The target is CheW from Halorussus, a coupling protein of the kind that links chemoreceptors to their kinase in chemotaxis.

Target sequence: MSAAESDAGADGESLTVLEFAFGSQRYCMRIERVVEIVRKGSVTPLPNTPPHVEGVMDLRGETTRLVDPTRLLDVDEDGAKEMVLVLESGDEGPVGWLVGDVHRVRRVTTDDLDETVGSGQIKGVFTDGDHVVWIDPDDALSSR

The starting design is a helical minibinder of 76 residues: MEEELRELLEILREMKERKEFPSSYIAVLRDLIAQYVEREFEDDSVREELREENDEEALDKMIEIVEEALKKAEQQ

This is the structural model for those sequences.
């Protein structure tokens, strides 16, 4: 096999992720994408925004735009979304993802990643125990 | 719960051993640990205590907190 297949060793990269939930399904993202975890406060709706934008929330005097990623992922989970993952965002100011419970931080390896089930926003599923869906906010949910 | 605390402690100790203190990790871990302590032990002083420390001192304190939490959880 060519030397290009030796890059499989690079696919065994270790990642630190934050696990969270929508309903009963577990999801994760790279921990360095998260700036802060807070409880959802009062939300001010905004006109003329995409359906996944719930509005804004004040966070210590700074306006944070709230996104419901289940609308973009077409996830049929109806659990409460009382937590906000404030994300490291680019030029547009803080963005927060509305999520259910925030569970834990853990190490995962891409050796356990099943990329064949990925679709758009979903990078794949880690299968080294419970199935945990890896989402990368840069790929599909970042709204400018 | 005990397994999650052990894994968290492992991550914290590895960060300390390698002297790698990414600010985003510290911020997230502080919030998670504070939330856990507030919920499980009804102690809400930890969040402010961790906020006042620099990153290296916060890591040391987080290790102490998780060690104590794990000890309490094992006593059940």

The site is made mostly of β-strands. The binder's first helix lies along target residues Arg104 to Arg107, while its second crosses the stretch from target Ile31 to Ile37. Every structure and change in binding described here is computed, and none has been measured in the lab.

Each mutant carries one mutation in the binder and is compared with the reference, the best design up to that point. The starting design is the first reference.

## Val28→Ile

Val28, in the second helix, rests against the target's Ile31 and Val34. What does one extra carbon do here?

The result is a predicted loss, and the reference stands. The mutant cannot be placed on the target with confidence, so there are no reliable new contacts to examine. Space around this side chain may be tight.

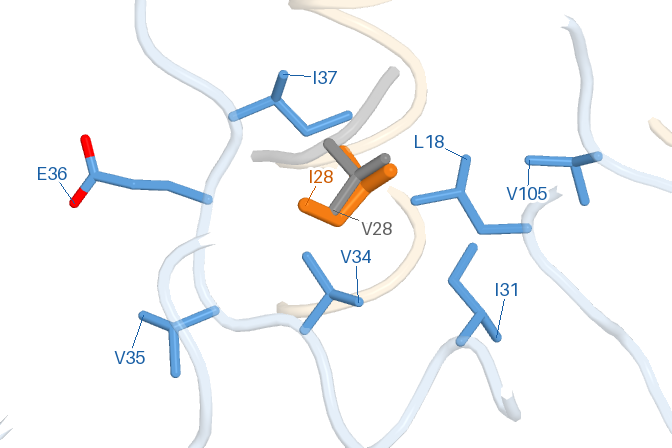
Val28→Ile near target Ile31, Val34 and Ile37, with the old side chain gray, the new one orange and target residues blue. These views use one predicted model apiece and draw its polar contacts as dashes; the text counts only contacts that most of the models share.

## Ser24→Phe

Ser24, a turn earlier in that helix, touches target Glu32. How does an aromatic ring fare in its place?

It is expected to reduce affinity and is dropped. The binding arrangement is again uncertain. A rigid, nonpolar ring is plausibly a poor neighbor for the charged glutamate.

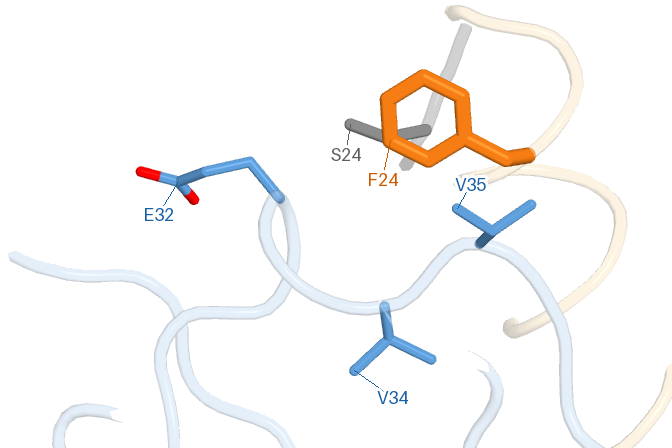
Ser24→Phe beside target Glu32, Val34 and Val35.

## Tyr25→Ile

Tyr25 lies against the target's Thr16, Ile31 and Glu32. What follows from a smaller, aliphatic side chain?

The prediction hardly moves, so tyrosine stays. Isoleucine gives up Thr16 but still meets Ile31 and Glu32, suggesting that nonpolar contact there matters more than the ring itself.

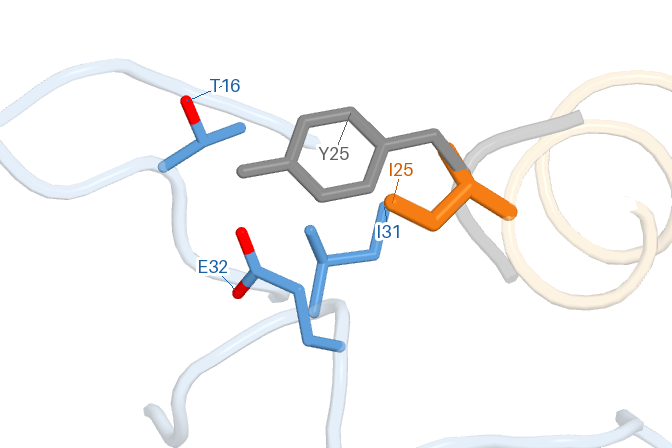
Tyr25→Ile with target Thr16, Ile31 and Glu32.

## Glu7→Asn

In the first helix, Glu7 forms a salt bridge with target Arg104 and touches target Arg106. What happens when it becomes a neutral amide?

Predicted affinity is about the same, and the reference is unchanged. Asparagine loses both contacts but hydrogen-bonds to the backbone of target Val105, which may compensate.

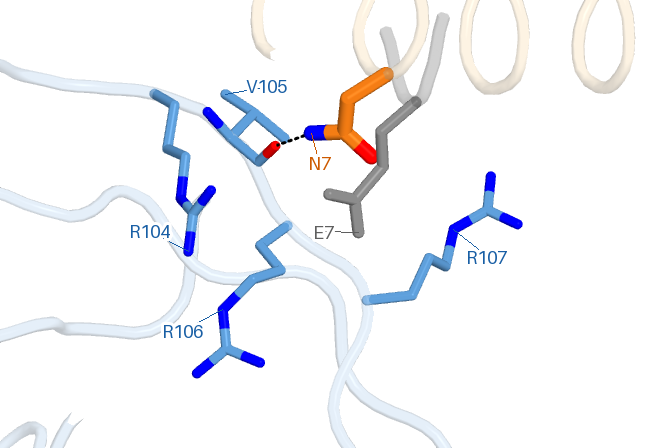
Glu7→Asn alongside target Arg104, Val105 and Arg106.

## Asp31→Leu

The binder's Asp31 touches target Ile37 and hydrogen-bonds to its backbone, while sitting close to the like charge of target Glu36. How does uncharged leucine compare?

It brings a large predicted loss and is discarded. No dependable placement of the binder emerges. Leucine's side chain cannot form hydrogen bonds, so it probably leaves the target backbone without a polar partner, at a cost beyond any relief from repulsion.

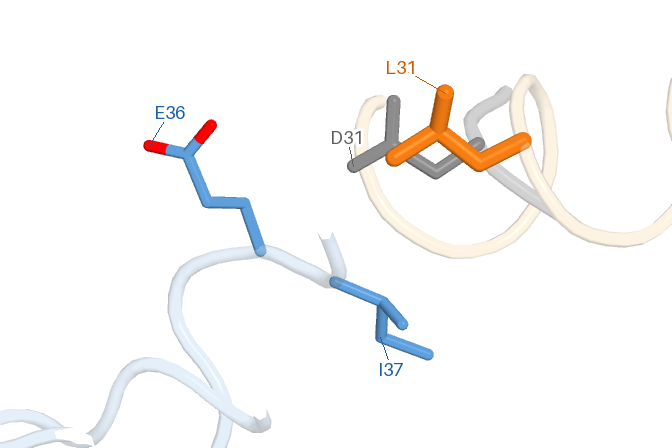
Asp31→Leu next to target Glu36 and Ile37.

## Glu14→Thr

Glu14 pairs with target Arg107 in a salt bridge. What is the effect of a short, neutral threonine?

The two designs come out level in the prediction, and glutamate remains. Threonine makes no lasting contact with the target, so the bridge seems to contribute little. Ion pairs open to water often behave this way.

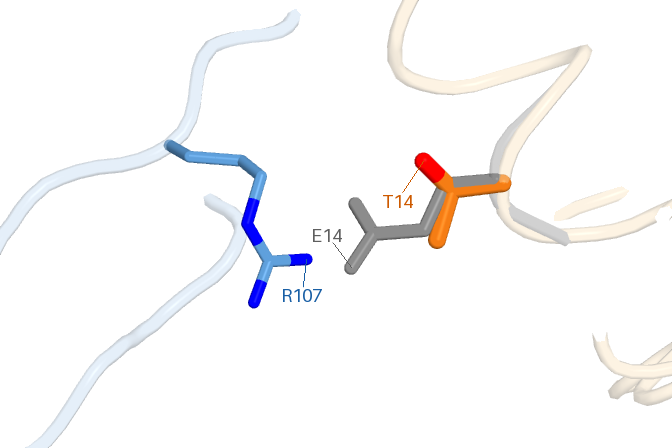
Glu14→Thr near target Arg107.

## Ile11→Phe

Ile11, in the first helix, leans on target Val105 and Arg106. How does the larger phenylalanine do?

This mutant comes out ahead in the prediction and becomes the reference. The ring keeps Val105 and reaches target Thr16 and Arg107, though it leaves Arg106. Its broad face likely covers more of the surface, including the nonpolar stem of the arginine.

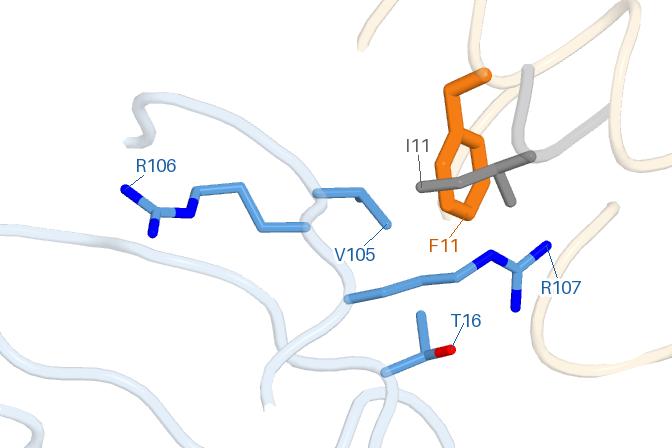
Ile11→Phe among target Thr16, Val105, Arg106 and Arg107.

## Tyr25→Arg

In the current reference, Tyr25 touches target Thr16, Ile31 and Glu32, and also hydrogen-bonds to Glu32. What does a positive charge do beside that glutamate?

Affinity is expected to fall, so tyrosine is retained. Arginine forms a salt bridge with Glu32 and still touches Ile31, but loses Thr16. Isoleucine lost Thr16 without penalty, so the likelier problem is a charge on a partly nonpolar patch.

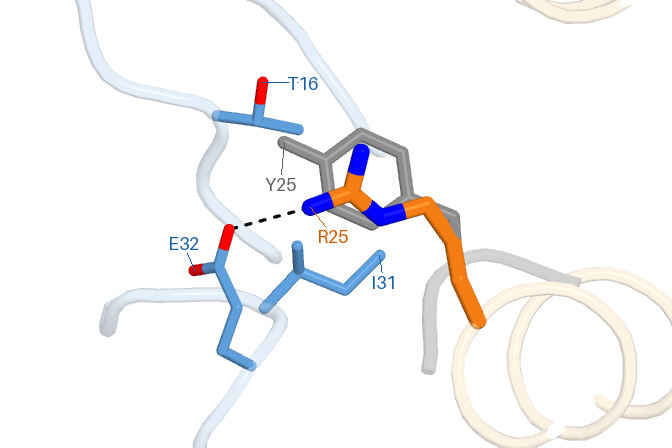
Tyr25→Arg facing target Thr16, Ile31 and Glu32.

## Leu8→Asn

Leu8, in the first helix, has no consistent contact with the target. What comes of making it a small polar residue?

There is a predicted gain, and Asn8 joins Phe11 in the reference. Asparagine touches target Arg104 and hydrogen-bonds to the backbone of target Val105. The binder's Glu4 also gains contacts with target His103 and Arg104. An amide can pair with exposed strand backbone, which probably helps seat this helix.

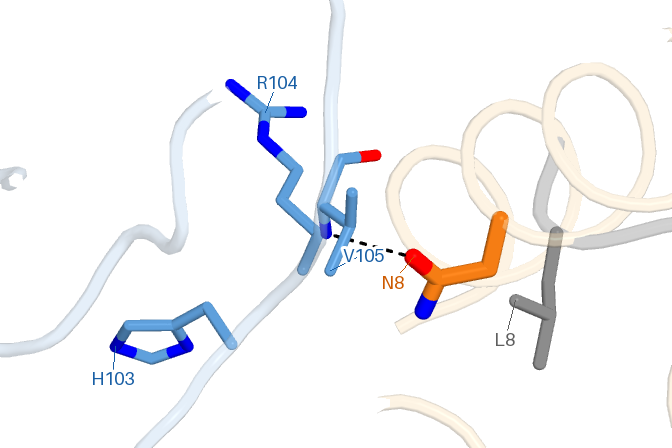
Leu8→Asn beside target His103, Arg104 and Val105.

## Val28→Met

Val28 now sits among the target's Leu18, Ile31 and Val34. How does a longer, flexible side chain fare?

Methionine falls behind in the prediction and is not kept. It adds target Ile37 and Val105 but loses Leu18, while the binder's Phe11 comes away from target Arg107. With isoleucine also unfavorable, the extra bulk may be disturbing a close fit.

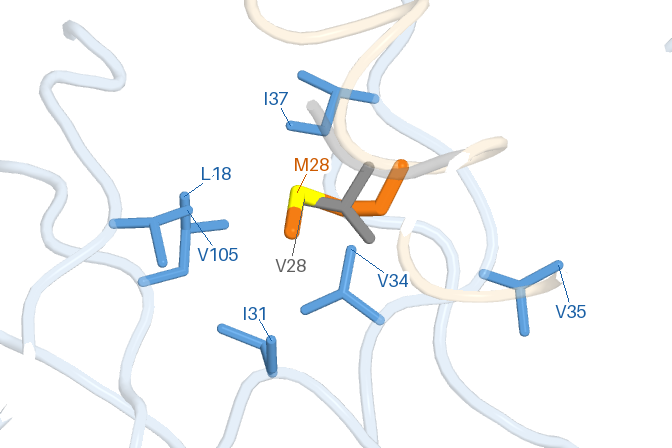
Val28→Met amid target Leu18, Ile31, Val34, Ile37 and Val105.

## Gln35→Phe

The binder's Gln35 touches target Met83 and hydrogen-bonds to the backbone of target Val102. What does a nonpolar ring change?

Very little changes in predicted affinity, and glutamine stays. Phenylalanine lacks the hydrogen bond but lies against target Met83 and Arg39. Salt bridges also appear from binder Glu38 to target Arg39 and from binder Arg39 to target Asp101. The gains and the loss may cancel.

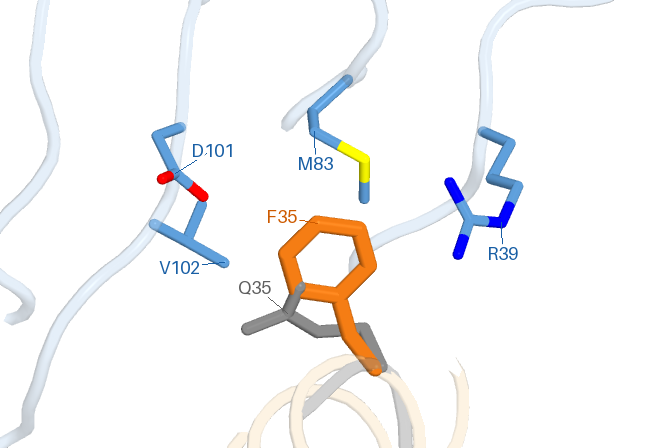
Gln35→Phe with target Arg39, Met83, Asp101 and Val102.

## Glu4→Tyr

Glu4 makes a salt bridge with target Arg26, hydrogen-bonds to target His103, and touches both His103 and target Arg104. What happens when tyrosine replaces it?

The mutation is expected to enhance affinity and enters the reference alongside Asn8 and Phe11. Tyrosine forfeits the salt bridge but preserves the other contacts, and the binder's Phe11 now touches target Arg106 as well. A flat ring probably lies better against histidine and arginine while still offering a hydroxyl for hydrogen bonding.

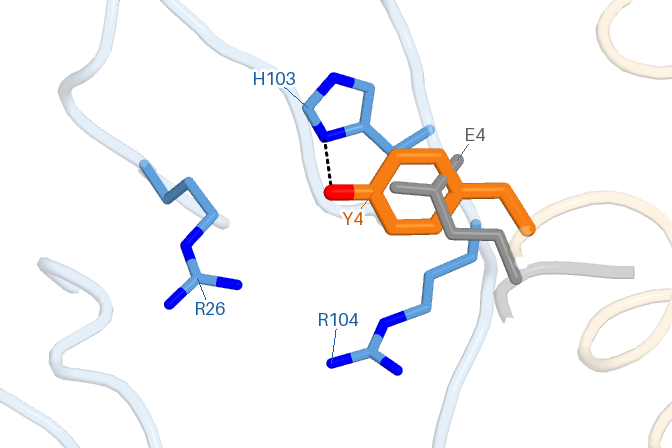
Glu4→Tyr near target Arg26, His103 and Arg104.

## Asp31→Asn

The binder's Asp31 touches target Glu36 and Ile37, with its hydrogen bond to the Ile37 backbone intact. What if the shape is kept and the charge removed?

A predicted loss follows, so aspartate remains. Asparagine keeps those contacts and the hydrogen bond, and the binder's Tyr25 slips away from target Glu32. The local contacts do not explain the result. The carboxylate may simply be a stronger hydrogen-bond acceptor than the amide.

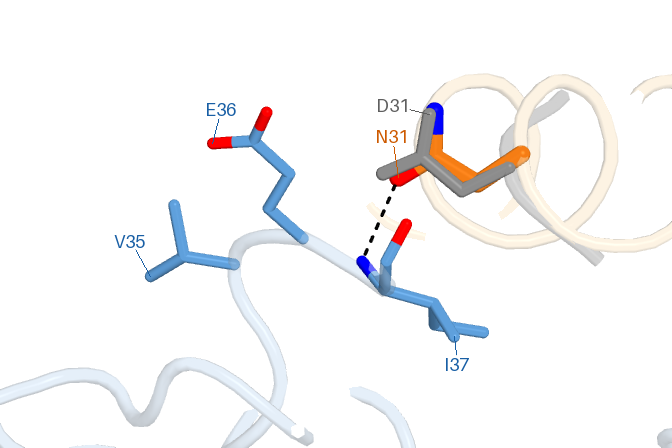
Asp31→Asn beside target Val35, Glu36 and Ile37.

## Phe11→Glu

Phe11 spans target Thr16, Val105, Arg106 and Arg107. How does an acidic residue perform beside these arginines?

It comes out behind in the prediction, and phenylalanine is kept. Glutamate forms a salt bridge with Arg107 but loses the rest of the patch. Nonpolar coverage appears to be worth more here than charge pairing, consistent with phenylalanine's advantage over isoleucine.

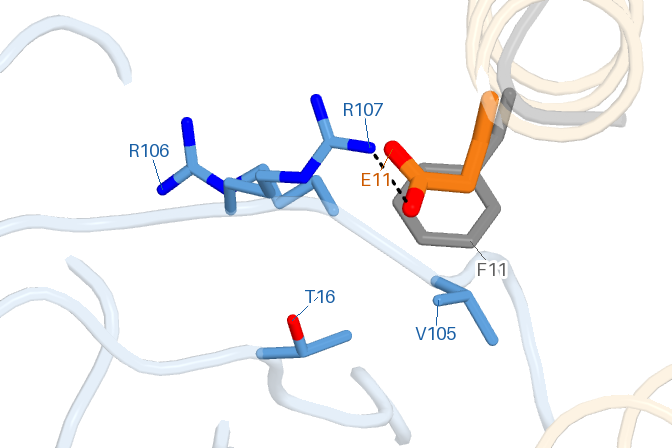
Phe11→Glu among target Thr16, Val105, Arg106 and Arg107.

## Arg18→Gln

The binder's Arg18 lies near target Arg107, another positive charge. What does neutralizing it do?

The prediction is essentially unchanged, as is the reference. Glutamine does not steadily engage the target. The repulsion was probably weak, since flexible arginines can turn away into water.

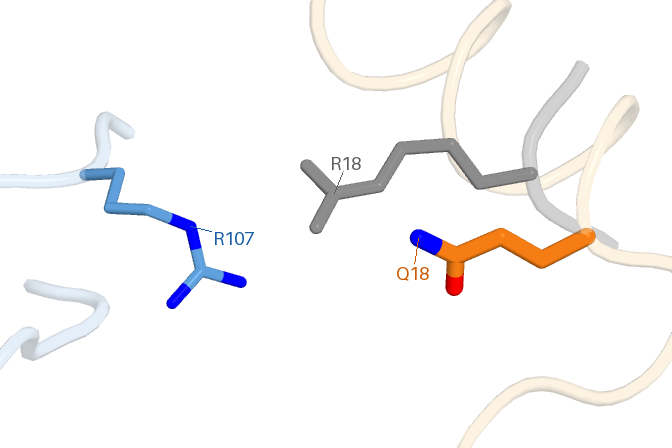
Arg18→Gln near target Arg107.

## Asn8→Arg

In this reference, Asn8 hydrogen-bonds to the backbone of target His103 and Val105 and touches target Arg104. How does a long, charged hydrogen-bond donor compare?

Affinity is expected to drop sharply, and asparagine stays. Arginine only grazes Arg104 and Val105, and its predecessor's backbone bonds are gone. The binder's Tyr4 also loses its hold on the His103 side chain, bonding to the backbone instead. Arginine is likely too long for this spot, and its charge ill suits an arginine-rich strand.

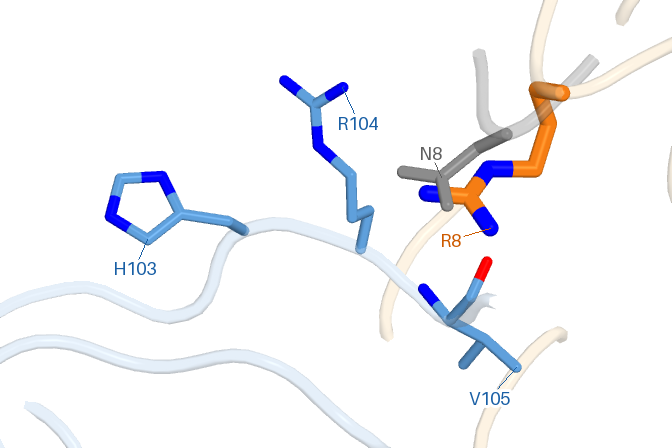
Asn8→Arg alongside target His103, Arg104 and Val105.

## Arg39→Asp

The binder's Arg39 forms a salt bridge with target Asp101. What follows from reversing its charge?

The mutant ties with the reference in the prediction and is not adopted. Aspartate pairs with the target's own Arg39 instead. With both charges available nearby, one bridge apparently substitutes for the other.

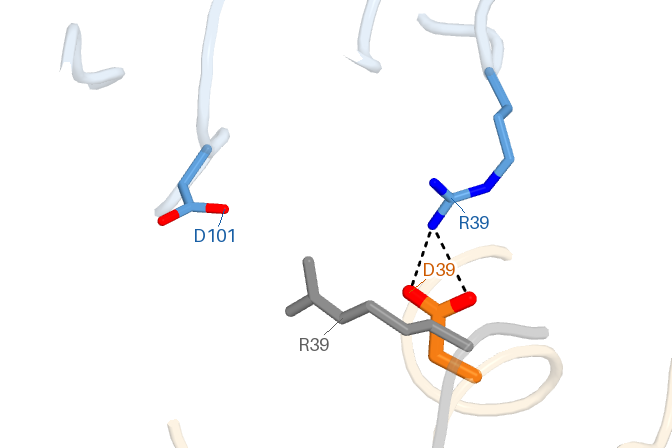
Arg39→Asp in the binder, with target Arg39 and Asp101.

## Ser24→Gln

Ser24 no longer has a regular contact with the target. What does a longer polar side chain do?

No clear change in affinity is predicted, so serine remains. Glutamine touches target Glu32 and hydrogen-bonds to the backbone of target Ile31, Glu32 and Val34. These bonds may merely replace bonds to water. Its tolerance suggests that phenylalanine's trouble lay in rigidity or lack of polarity more than in length.

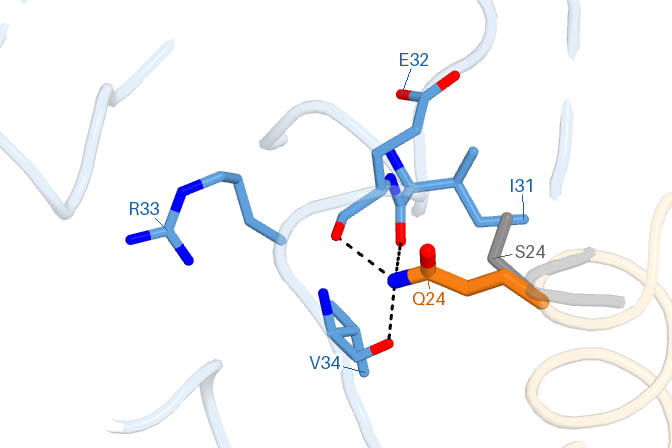
Ser24→Gln beside target Ile31, Glu32, Arg33 and Val34.

## Glu7→Asp

Glu7 touches target Arg104 and forms a salt bridge with it. What is the effect of shortening it by one carbon?

The prediction shows no real difference, and glutamate is retained. Aspartate makes the same contact and bridge. Since asparagine was also tolerated, this position seems flexible about both length and charge.

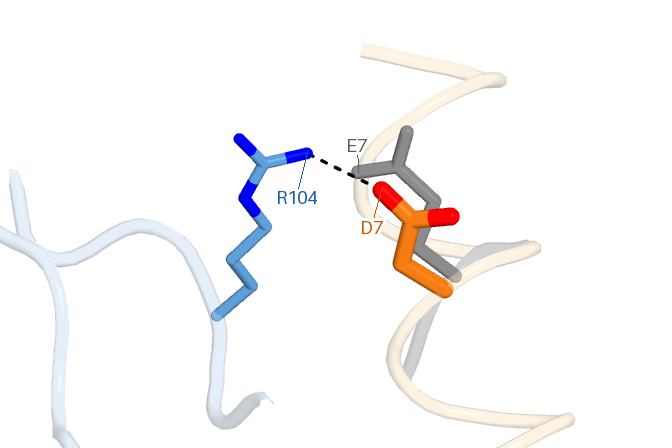
Glu7→Asp next to target Arg104.

## The best design

The best design combines Glu4→Tyr, Leu8→Asn and Ile11→Phe, all in the first helix. It comes out far ahead of the starting design in the prediction, and its interface is modelled with confidence.

Final sequence: MEEYLRENLEFLREMKERKEFPSSYIAVLRDLIAQYVEREFEDDSVREELREENDEEALDKMIEIVEEALKKAEQQ

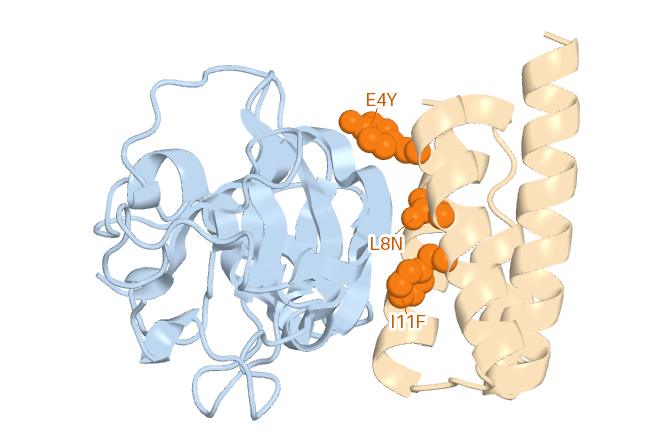
The final complex, with the target pale blue, the binder pale orange and the side chains that differ from the start as orange spheres.

## What this target wants

The predictions favor a first helix fitted closely to the target strand from His103 to Arg107. Binder position 4 does best with tyrosine against that strand's His103 and Arg104, position 8 with a short amide that bonds to its backbone, and position 11 with an aromatic ring over target Thr16 and Val105 to Arg107.

In the second helix, they favor a compact valine at position 28, an uncharged, largely nonpolar residue at 25, and aspartate at 31 to meet the backbone of target Ile37, despite target Glu36 nearby. Binder positions 7, 14, 18, 35 and 39 accept the substitutions tried with little predicted effect, and position 24 takes serine or glutamine.

The changes to avoid, by these predictions, are arginine at binder position 8 and leucine at 31 above all, followed by asparagine at 31, extra bulk at 28 and phenylalanine at 24. They also weigh against trading nonpolar contact for a salt bridge at position 11 or 25.